The target was a four-helix bundle copper-binding protein from Planctomycetia, possibly one domain of a longer chain.

Target sequence: MLGEKSNNACPKCCLECAAVCRLCVEAMTIDAKFANDYCRLCAQVCNWCAEECAAHDHDHCQKSAEACRRCAEACQSVAA

Starting nanobody (VHH): QVQLQESGGGTVQPGGSLKLSCSAAPESISSINAMGWFRQAPGQEREFVAGIIWALDYPYYADSVKGRFTISRDNAMNAVYLQMNSVKAEDTAVYYCAAKGPGGGLRSSEYYAYWGQGTQVTVSS

The predicted pose of the binder on its target:
């Protein structure tokens, strides 16, 4: 286990962020009808996950927070 | 403004390979969220070939070129490349480098605001 188990949602939210980021990216690359909606949801989930991971001082939590922020920014930038 | 310059076009035999390059003018390419390649054969509409989501280094392709063409980027050089392998006669076209503008799509030319002058690729049998 990578870090503190109690009061740390970082491992779980990273799984959610990764899944929604993959959905958003695949939808954008085919110009899917609802791609913009997925990207807005992706930005929300990944921004939330970045805040959750940033609240912890462990190195892997900080790296996960950075990855989540990059995904959220990319999704919003492309969808804009 | 982003100014794009293509190079690498020329004549190639069917089954051969060619690499196209596109460089951006000295302006931060990191403000560009996607770049790609379109092509236009005589008498036809400009069609999407390949693109890359810049921040994620994530390539995407038209079905007609999947498995044969590879798009890549060099963030330090502000450049995007199109490696064309196993070329066919139907690949003959003027190839344009493009950078994304406003809008939510990545495949239609209407979503791309900046364009190069084009470089000719001719596949001669």
């Amino acid at each position: 286990m990578l870090g503190e188990k109690s009061n740390n949602a970082c491992p779980k939210c990273c799984l959610e962020c990764a899944a929604v980021c993959r959905l958003c990216v695949e939808a954008m690359t085919i110009d899917a009808k609802f791609a913009n909606d997925y990207c807005r949801l992706c930005a929300q989930v990944c921004n939330w996950c970045a805040e959750e991971c940033a609240a912890h001082d462990h190195d892997h939590c900080q790296k996960s927070a950075e990855a989540c922020r990059r995904c959220a920014e990319a999704c919003q930038s492309v969808a804009a | 403004q982003v100014q794009l310059q293509e190079s690498g076009g020329g004549t190639v035999q069917p089954g051969g390979s060619l690499k196209l390059s596109c460089s951006a003018a000295p302006e931060s390419i990191s403000s560009i969220n996607a770049m790609g390649w379109f092509r236009q054969a005589p008498g036809q509409e400009r069609e999407f070939v390949a693109g890359i989501i810049w921040a994620l280094d994530y390539p995407y392709y038209a079905d007609s070129v999947k498995g044969r063409f590879t798009i890549s980027r060099d963030n330090a050089m502000n450049a995007v490349y199109l490696q064309m392998n196993s070329v066919k006669a139907e690949d003959t076209a003027v190839y344009y480098c493009a950078a994304k503008g406003p809008g939510g799509g990545l495949r239609s030319s209407e979503y791309y605001a900046y364009w190069g002058q084009g470089t000719q690729v001719t596949v001669s049998s």

The site spanned two helical stretches of the target, C21 to I30 and A74 to V78, along with the loop residue D31, nearby A35 and N36, and the chain's end at A79 and A80. The nanobody met this surface with all three CDR loops. Both chains are numbered sequentially, without an antibody numbering scheme.

All structures were computed, and each change in binding reflects how a structure prediction model rated that variant's interface, not a measurement. Each design was made from, and compared with, the best one so far, called the baseline.

## Design 1: L106→A

With L106→A in CDR3, predicted affinity rose. The leucine had lain against the target's M28, T29 and V78. Alanine kept the M28 contact and a backbone hydrogen bond to D31, and added a backbone-to-backbone bond with M28. The binder's I53 also reached the target's M28 and T29, and its N33 bonded to the backbone of the target's A74. The smaller side chain probably let the loop settle closer. This design became the baseline.

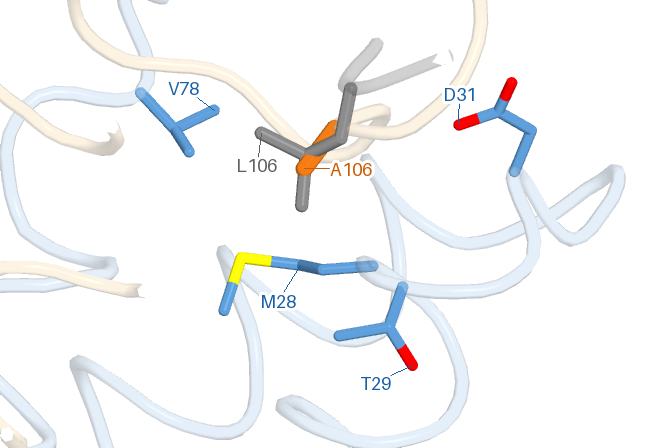
L106→A beside the target's M28, T29, D31 and V78, with the old side chain in gray, the new one in orange and target residues in blue. In every panel, a dashed line is a polar contact in that particular model; the text counts only contacts that most of the models share.

## Design 2: I53→L, P102→K, S109→T

Together, I53→L in CDR2 and P102→K and S109→T in CDR3 left predicted binding essentially unchanged. Leucine still touched the target's T29 but exchanged M28 for V25. Lysine gave up proline's contact with the target's S77, and position 109 had no stable partner before or after. The binder's N33 lost its bond to the target's A74. None of the substitutions was kept.

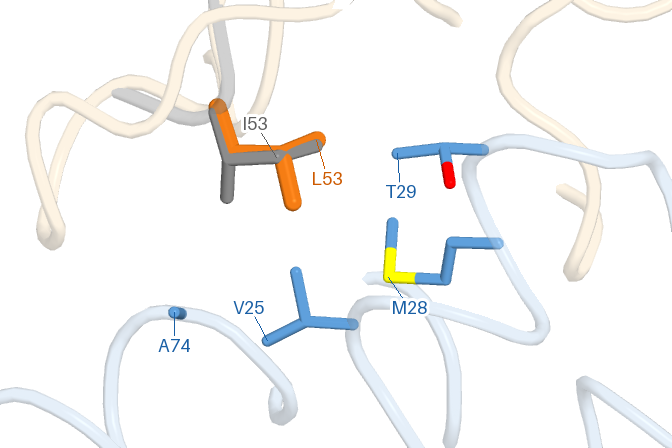
I53→L near the target's V25, M28, T29 and A74.

## Design 3: I53→F

I53→F alone was predicted to impair binding severely. The ring retained isoleucine's contacts with the target's M28 and T29 and added V25, but the binder's N33 lost its bond to the target's A74, and its Y58 parted from the target's T29. The extra bulk may have displaced neighboring residues. Isoleucine stayed.

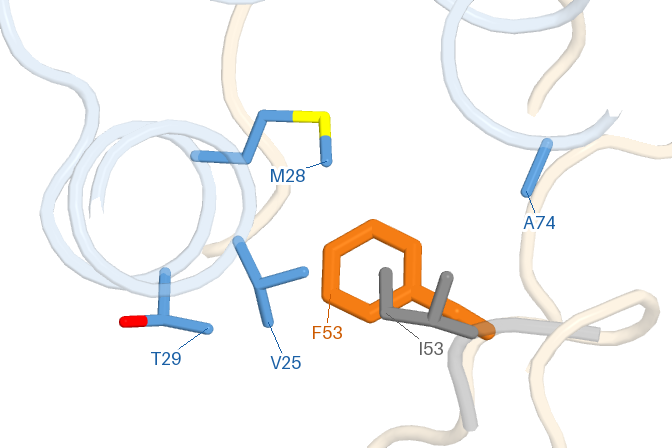
I53→F near the target's V25, M28, T29 and A74.

## Design 4: Y60→D

Predicted affinity fell sharply with Y60→D in CDR2. Tyrosine had rested against the target's T29, whereas the aspartate variant could not be placed on the target with confidence. A short, charged side chain is probably a poor replacement for a ring covering threonine's methyl group. The substitution was discarded.

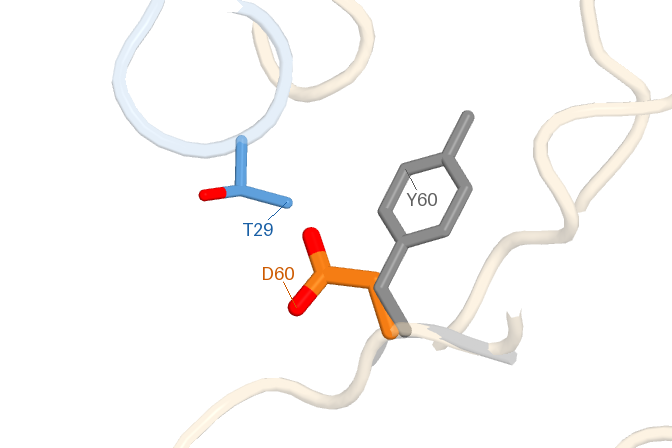
Y60→D beside the target's T29.

## Design 5: N33→A, A55→K, P102→K

Combining N33→A in CDR1, A55→K in CDR2 and P102→K in CDR3 made the nanobody more likely to bind, by the model. Position 33 traded its hydrogen bond to the target's A74 for a nonpolar contact with V78. Position 55 moved from the target's E73 and A74 to A74 and S77. Where proline had touched only the target's S77, K102 lay along S77, V78 and A79 and bonded to the backbone of Q76.

The binder's G103 gained a backbone bond with the target's V78, and its L56 left the target's R70 and C71 for C21, while its I53 lost the target's T29. A better hold on the end of the target's chain may explain the gain, though no single substitution could be credited. All three entered the baseline.

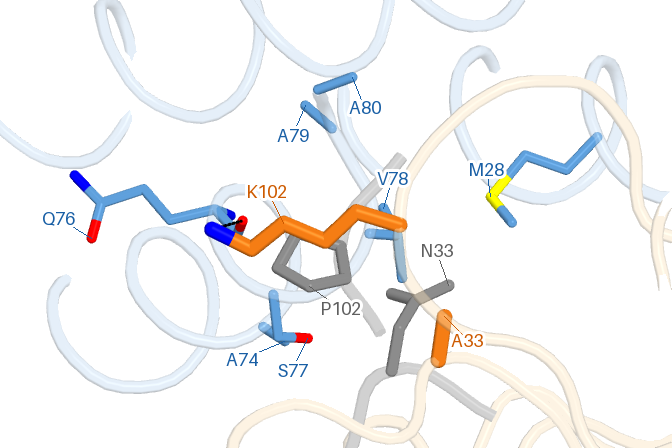
P102→K and N33→A among the target's M28, A74 and Q76 to A80.

## Design 6: G105→D

Predicted binding was greatly reduced by G105→D in CDR3. Glycine had only grazed the target's M28 and D31, and with aspartate the model found no reliable arrangement of the complex. Repulsion from the target's D31 was possible, but the loop may simply have needed glycine's small size and backbone freedom. Glycine was retained.

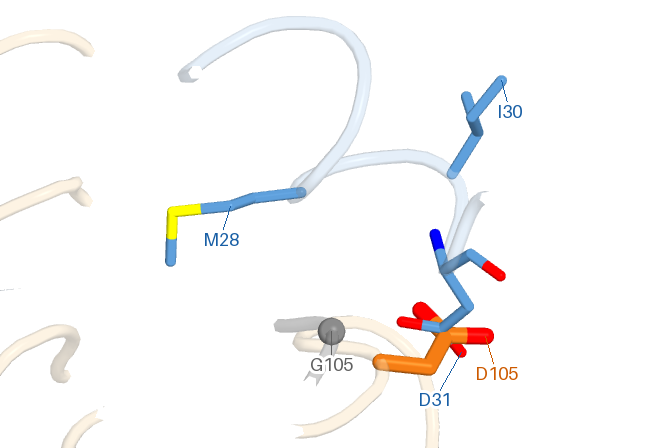
G105→D overlaid on the baseline pose, near the target's M28, I30 and D31.

## Design 7: A33→S, I53→F, Y58→N

A33→S in CDR1, with I53→F and Y58→N in CDR2, lowered predicted affinity. Serine kept alanine's contact with the target's V78, and phenylalanine spread from M28 onto V25, T29 and V78. Asparagine held the target's V25 but, unlike tyrosine, missed T29. The binder's K55 and L56 lost the target's S77 and C21, respectively. As in design 3, a ring at 53 accompanied losses nearby, although its share of the effect was uncertain here. The baseline stood.

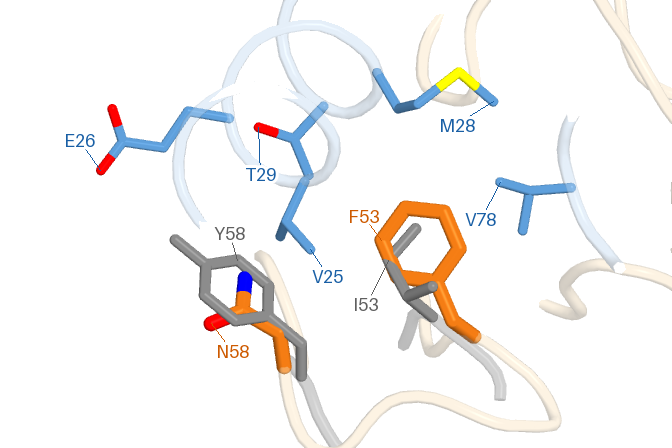
I53→F and Y58→N near the target's V25, E26, M28, T29 and V78.

## Design 8: G105→K

G105→K made the nanobody far less likely to bind, by the model. Lysine lay against the target's D31, which glycine had hardly reached. The binder's K55 formed a salt bridge with the target's E73 but left A74 and S77, and its I53 slid from the target's M28 to T29. Since both charges had now fared badly at 105, the likelier problem was having a side chain there at all. The substitution was dropped.

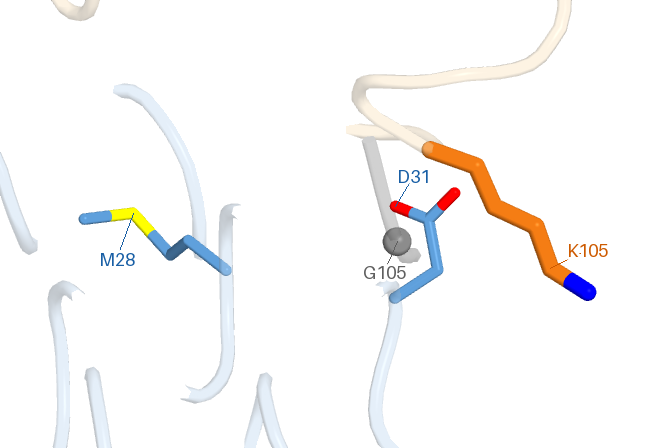
G105→K beside the target's M28 and D31.

## Design 9: L56→F

L56→F in CDR2 was predicted to improve binding. Leucine had touched the target's C21, V25 and A74. Phenylalanine kept these and added C24, C75 and V78, while the binder's I53 gained the target's V25 and T29. The broad ring apparently covered the nonpolar patch between the two helices more fully. This design became the baseline.

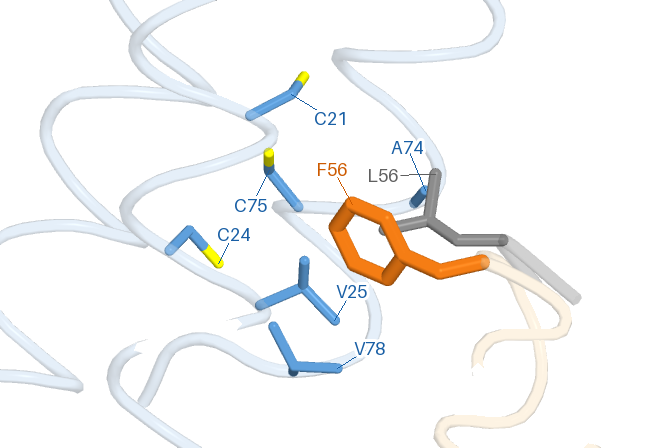
L56→F among the target's C21, C24, V25, A74, C75 and V78.

## Design 10: F56→R

With F56→R, predicted affinity fell steeply. Arginine reached the target's C21, V25 and A74 but lost C24, C75 and V78. New hydrogen bonds from the binder's G104 and S108, to the target's N36 and D31 respectively, did not compensate. Leucine had touched the same residues as arginine, so placing a charge on a nonpolar patch probably added to the cost. Phenylalanine stayed.

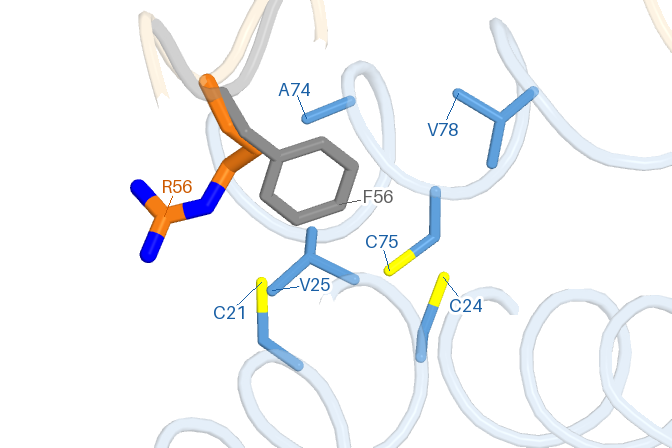
F56→R among the target's C21, C24, V25, A74, C75 and V78.

## Design 11: Y111→W

Predicted binding was about the same after Y111→W in CDR3. Tyrosine had leaned on the target's D31, and tryptophan hydrogen-bonded to it instead. A bond to an exposed carboxylate competes with water and often gains little. The baseline was unchanged.

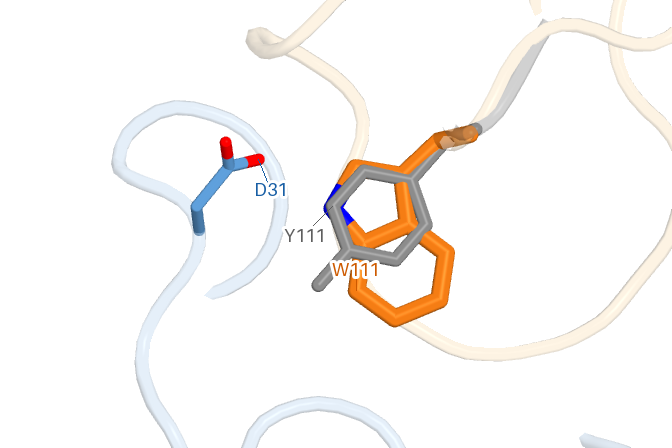
Y111→W beside the target's D31.

## Design 12: A33→E, G105→Y, Y111→V

A33→E in CDR1, with G105→Y and Y111→V in CDR3, was predicted to impair binding heavily. The nanobody shifted on the target. Position 33 moved from the target's V78 to M28, Y105 met I30, and V111 lost tyrosine's contact with D31. The binder's Y58 turned from the target's T29 to E26, and its K102 lost the bond to the target's Q76. The result fitted the earlier costs of replacing G105, though the other substitutions may have contributed. None was kept.

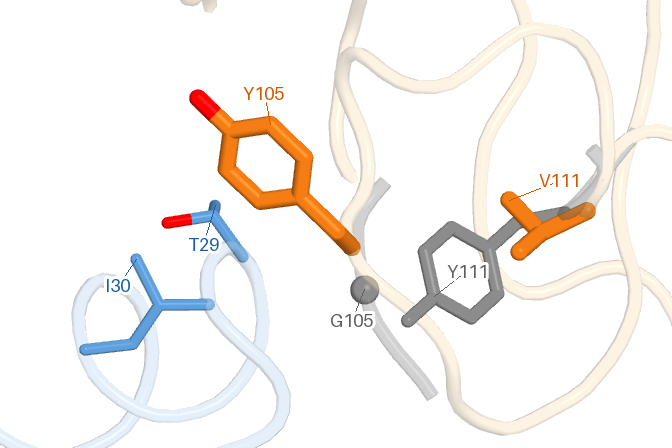
G105→Y and Y111→V near the target's T29 and I30, with the baseline binder overlaid on the variant's pose.

## Design 13: K55→S, Y60→D, G103→R

K55→S and Y60→D in CDR2, together with G103→R in CDR3, greatly reduced predicted binding. K55 had touched the target's A74 and S77, Y60 had covered T29, and G103 had bonded to the backbone of V78. The variant's placement was too uncertain to assign new contacts. Y60→D had caused a similar loss alone, so little could be inferred about the other two. All were discarded.

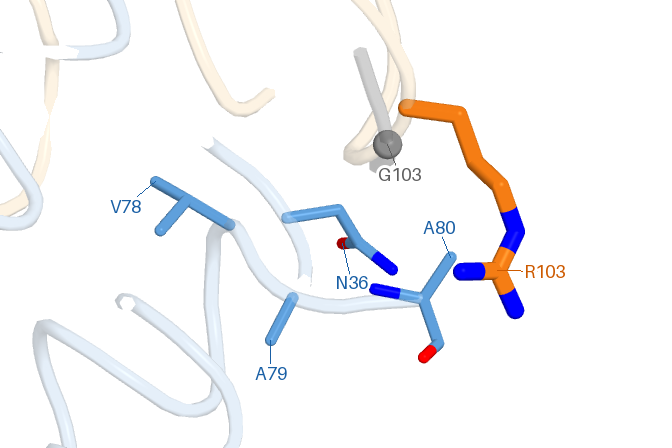
G103→R overlaid on the baseline pose, near the target's N36, V78, A79 and A80.

## Design 14: K102→M

K102→M in CDR3 scarcely changed predicted affinity. Methionine lay along the target's S77 to A80 as lysine had, but without the hydrogen bond to Q76. This suggested that neither the charge nor that bond was essential when a long side chain covered the same stretch. Lysine remained.

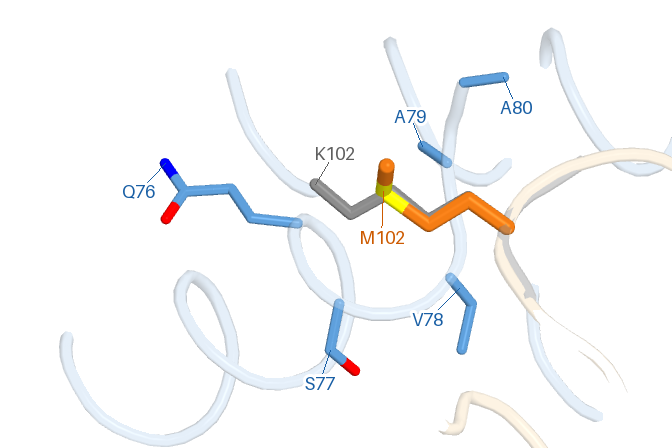
K102→M along the target's Q76 to A80.

## Design 15: S108→G

The nanobody was about as likely to bind, by the model, with S108→G in CDR3. The hydrogen bond to the target's D31 came from the binder's backbone, so it survived removal of the side chain. The binder's E110 came near the like-charged D31 of the target without evident net cost. Serine was kept.

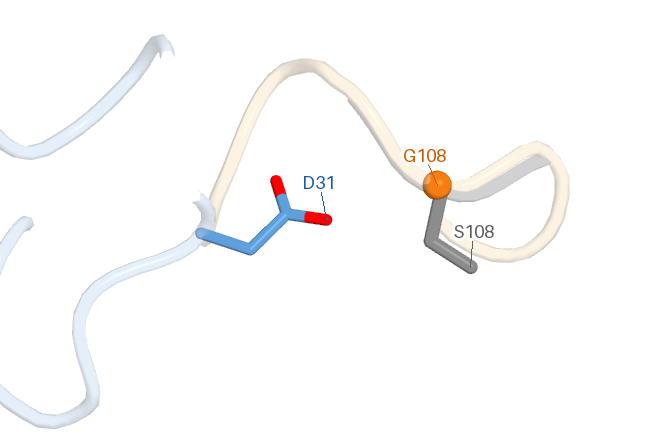
S108→G beside the target's D31.

## Design 16: Y111→F

Y111→F left predicted binding effectively unchanged. Phenylalanine rested against the target's D31 just as tyrosine had, implying that the hydroxyl added little. The baseline stood.

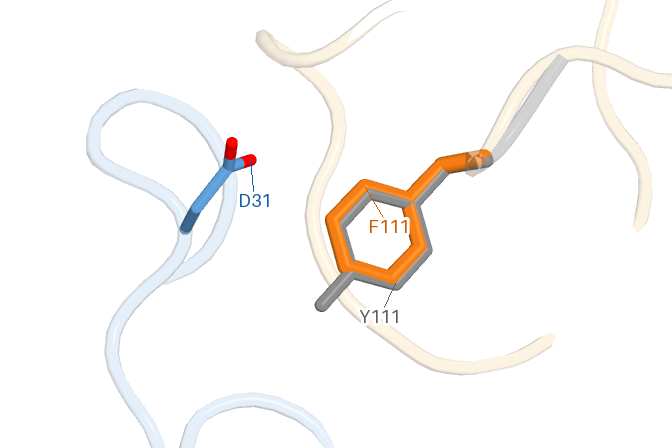
Y111→F beside the target's D31.

## Design 17: Y111→A

Predicted affinity held steady with Y111→A. Alanine lost the ring's contact with the target's D31, while the binder's S108 gained a hydrogen bond to that residue. With tryptophan, phenylalanine and alanine all tolerated, position 111 appeared to contribute little. The substitution was not carried forward.

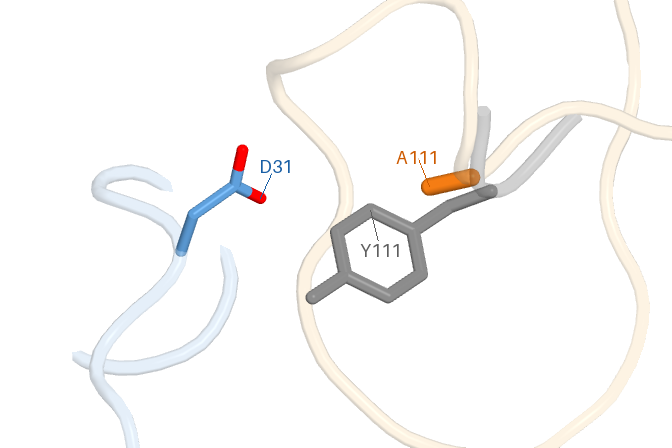
Y111→A beside the target's D31.

## Design 18: G103→V

G103→V in CDR3 brought a large fall in predicted affinity. Valine touched the target's V78 but lost glycine's backbone bond to it. The binder's A33 and F56 both lost the target's V78, F56 also left the target's C24 and met M28, and the binder's Y58 reached the target's E26. A branched side chain probably prevented the close backbone approach, unsettling the other loops too. Glycine was retained.

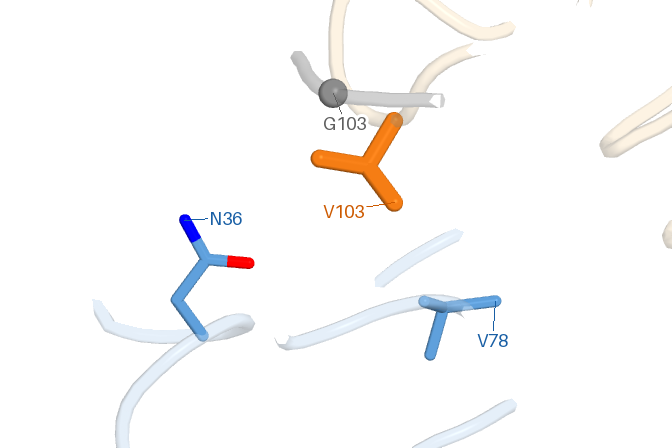
G103→V near the target's N36 and V78, with the baseline binder overlaid on the variant's pose.

## The resulting nanobody

Design 9 was the best overall, carrying N33→A, A55→K, L56→F, P102→K and L106→A. Its interface was modelled with confidence, and its predicted binding was much improved over the start.

Final sequence: QVQLQESGGGTVQPGGSLKLSCSAAPESISSIAAMGWFRQAPGQEREFVAGIIWKFDYPYYADSVKGRFTISRDNAMNAVYLQMNSVKAEDTAVYYCAAKGKGGGARSSEYYAYWGQGTQVTVSS

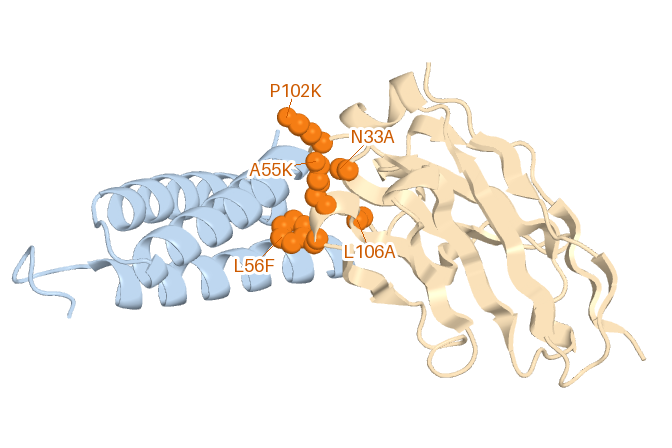
The final complex, with the target in pale blue, the binder in pale orange and side chains that differ from the start as orange spheres.

## What the target wanted

In CDR2, the predictions favored nonpolar coverage of the target's two helices. Phenylalanine at binder position 56 spanned the patch formed by the target's C21, C24, V25, A74, C75 and V78. An aliphatic residue at 53 and tyrosines at 58 and 60 covered the target's V25, M28 and T29. The binder's A33 and K55, against the target's V78, A74 and S77, were favored only as part of a combination.

In CDR3, they favored close backbone contact: glycine at 103 to bond with the target's V78, glycine at 105, and alanine at 106 to bond with the target's M28 and D31. The binder's R107 and S108 added backbone bonds to the target's D31. Lysine or methionine at 102 suited the end of the target's chain, while the side chains at 108 and 111 mattered little.

The substitutions to avoid, by the model, were arginine at 56, aspartate at 60, phenylalanine at 53, and bulky or charged replacements for the glycines at 103 and 105.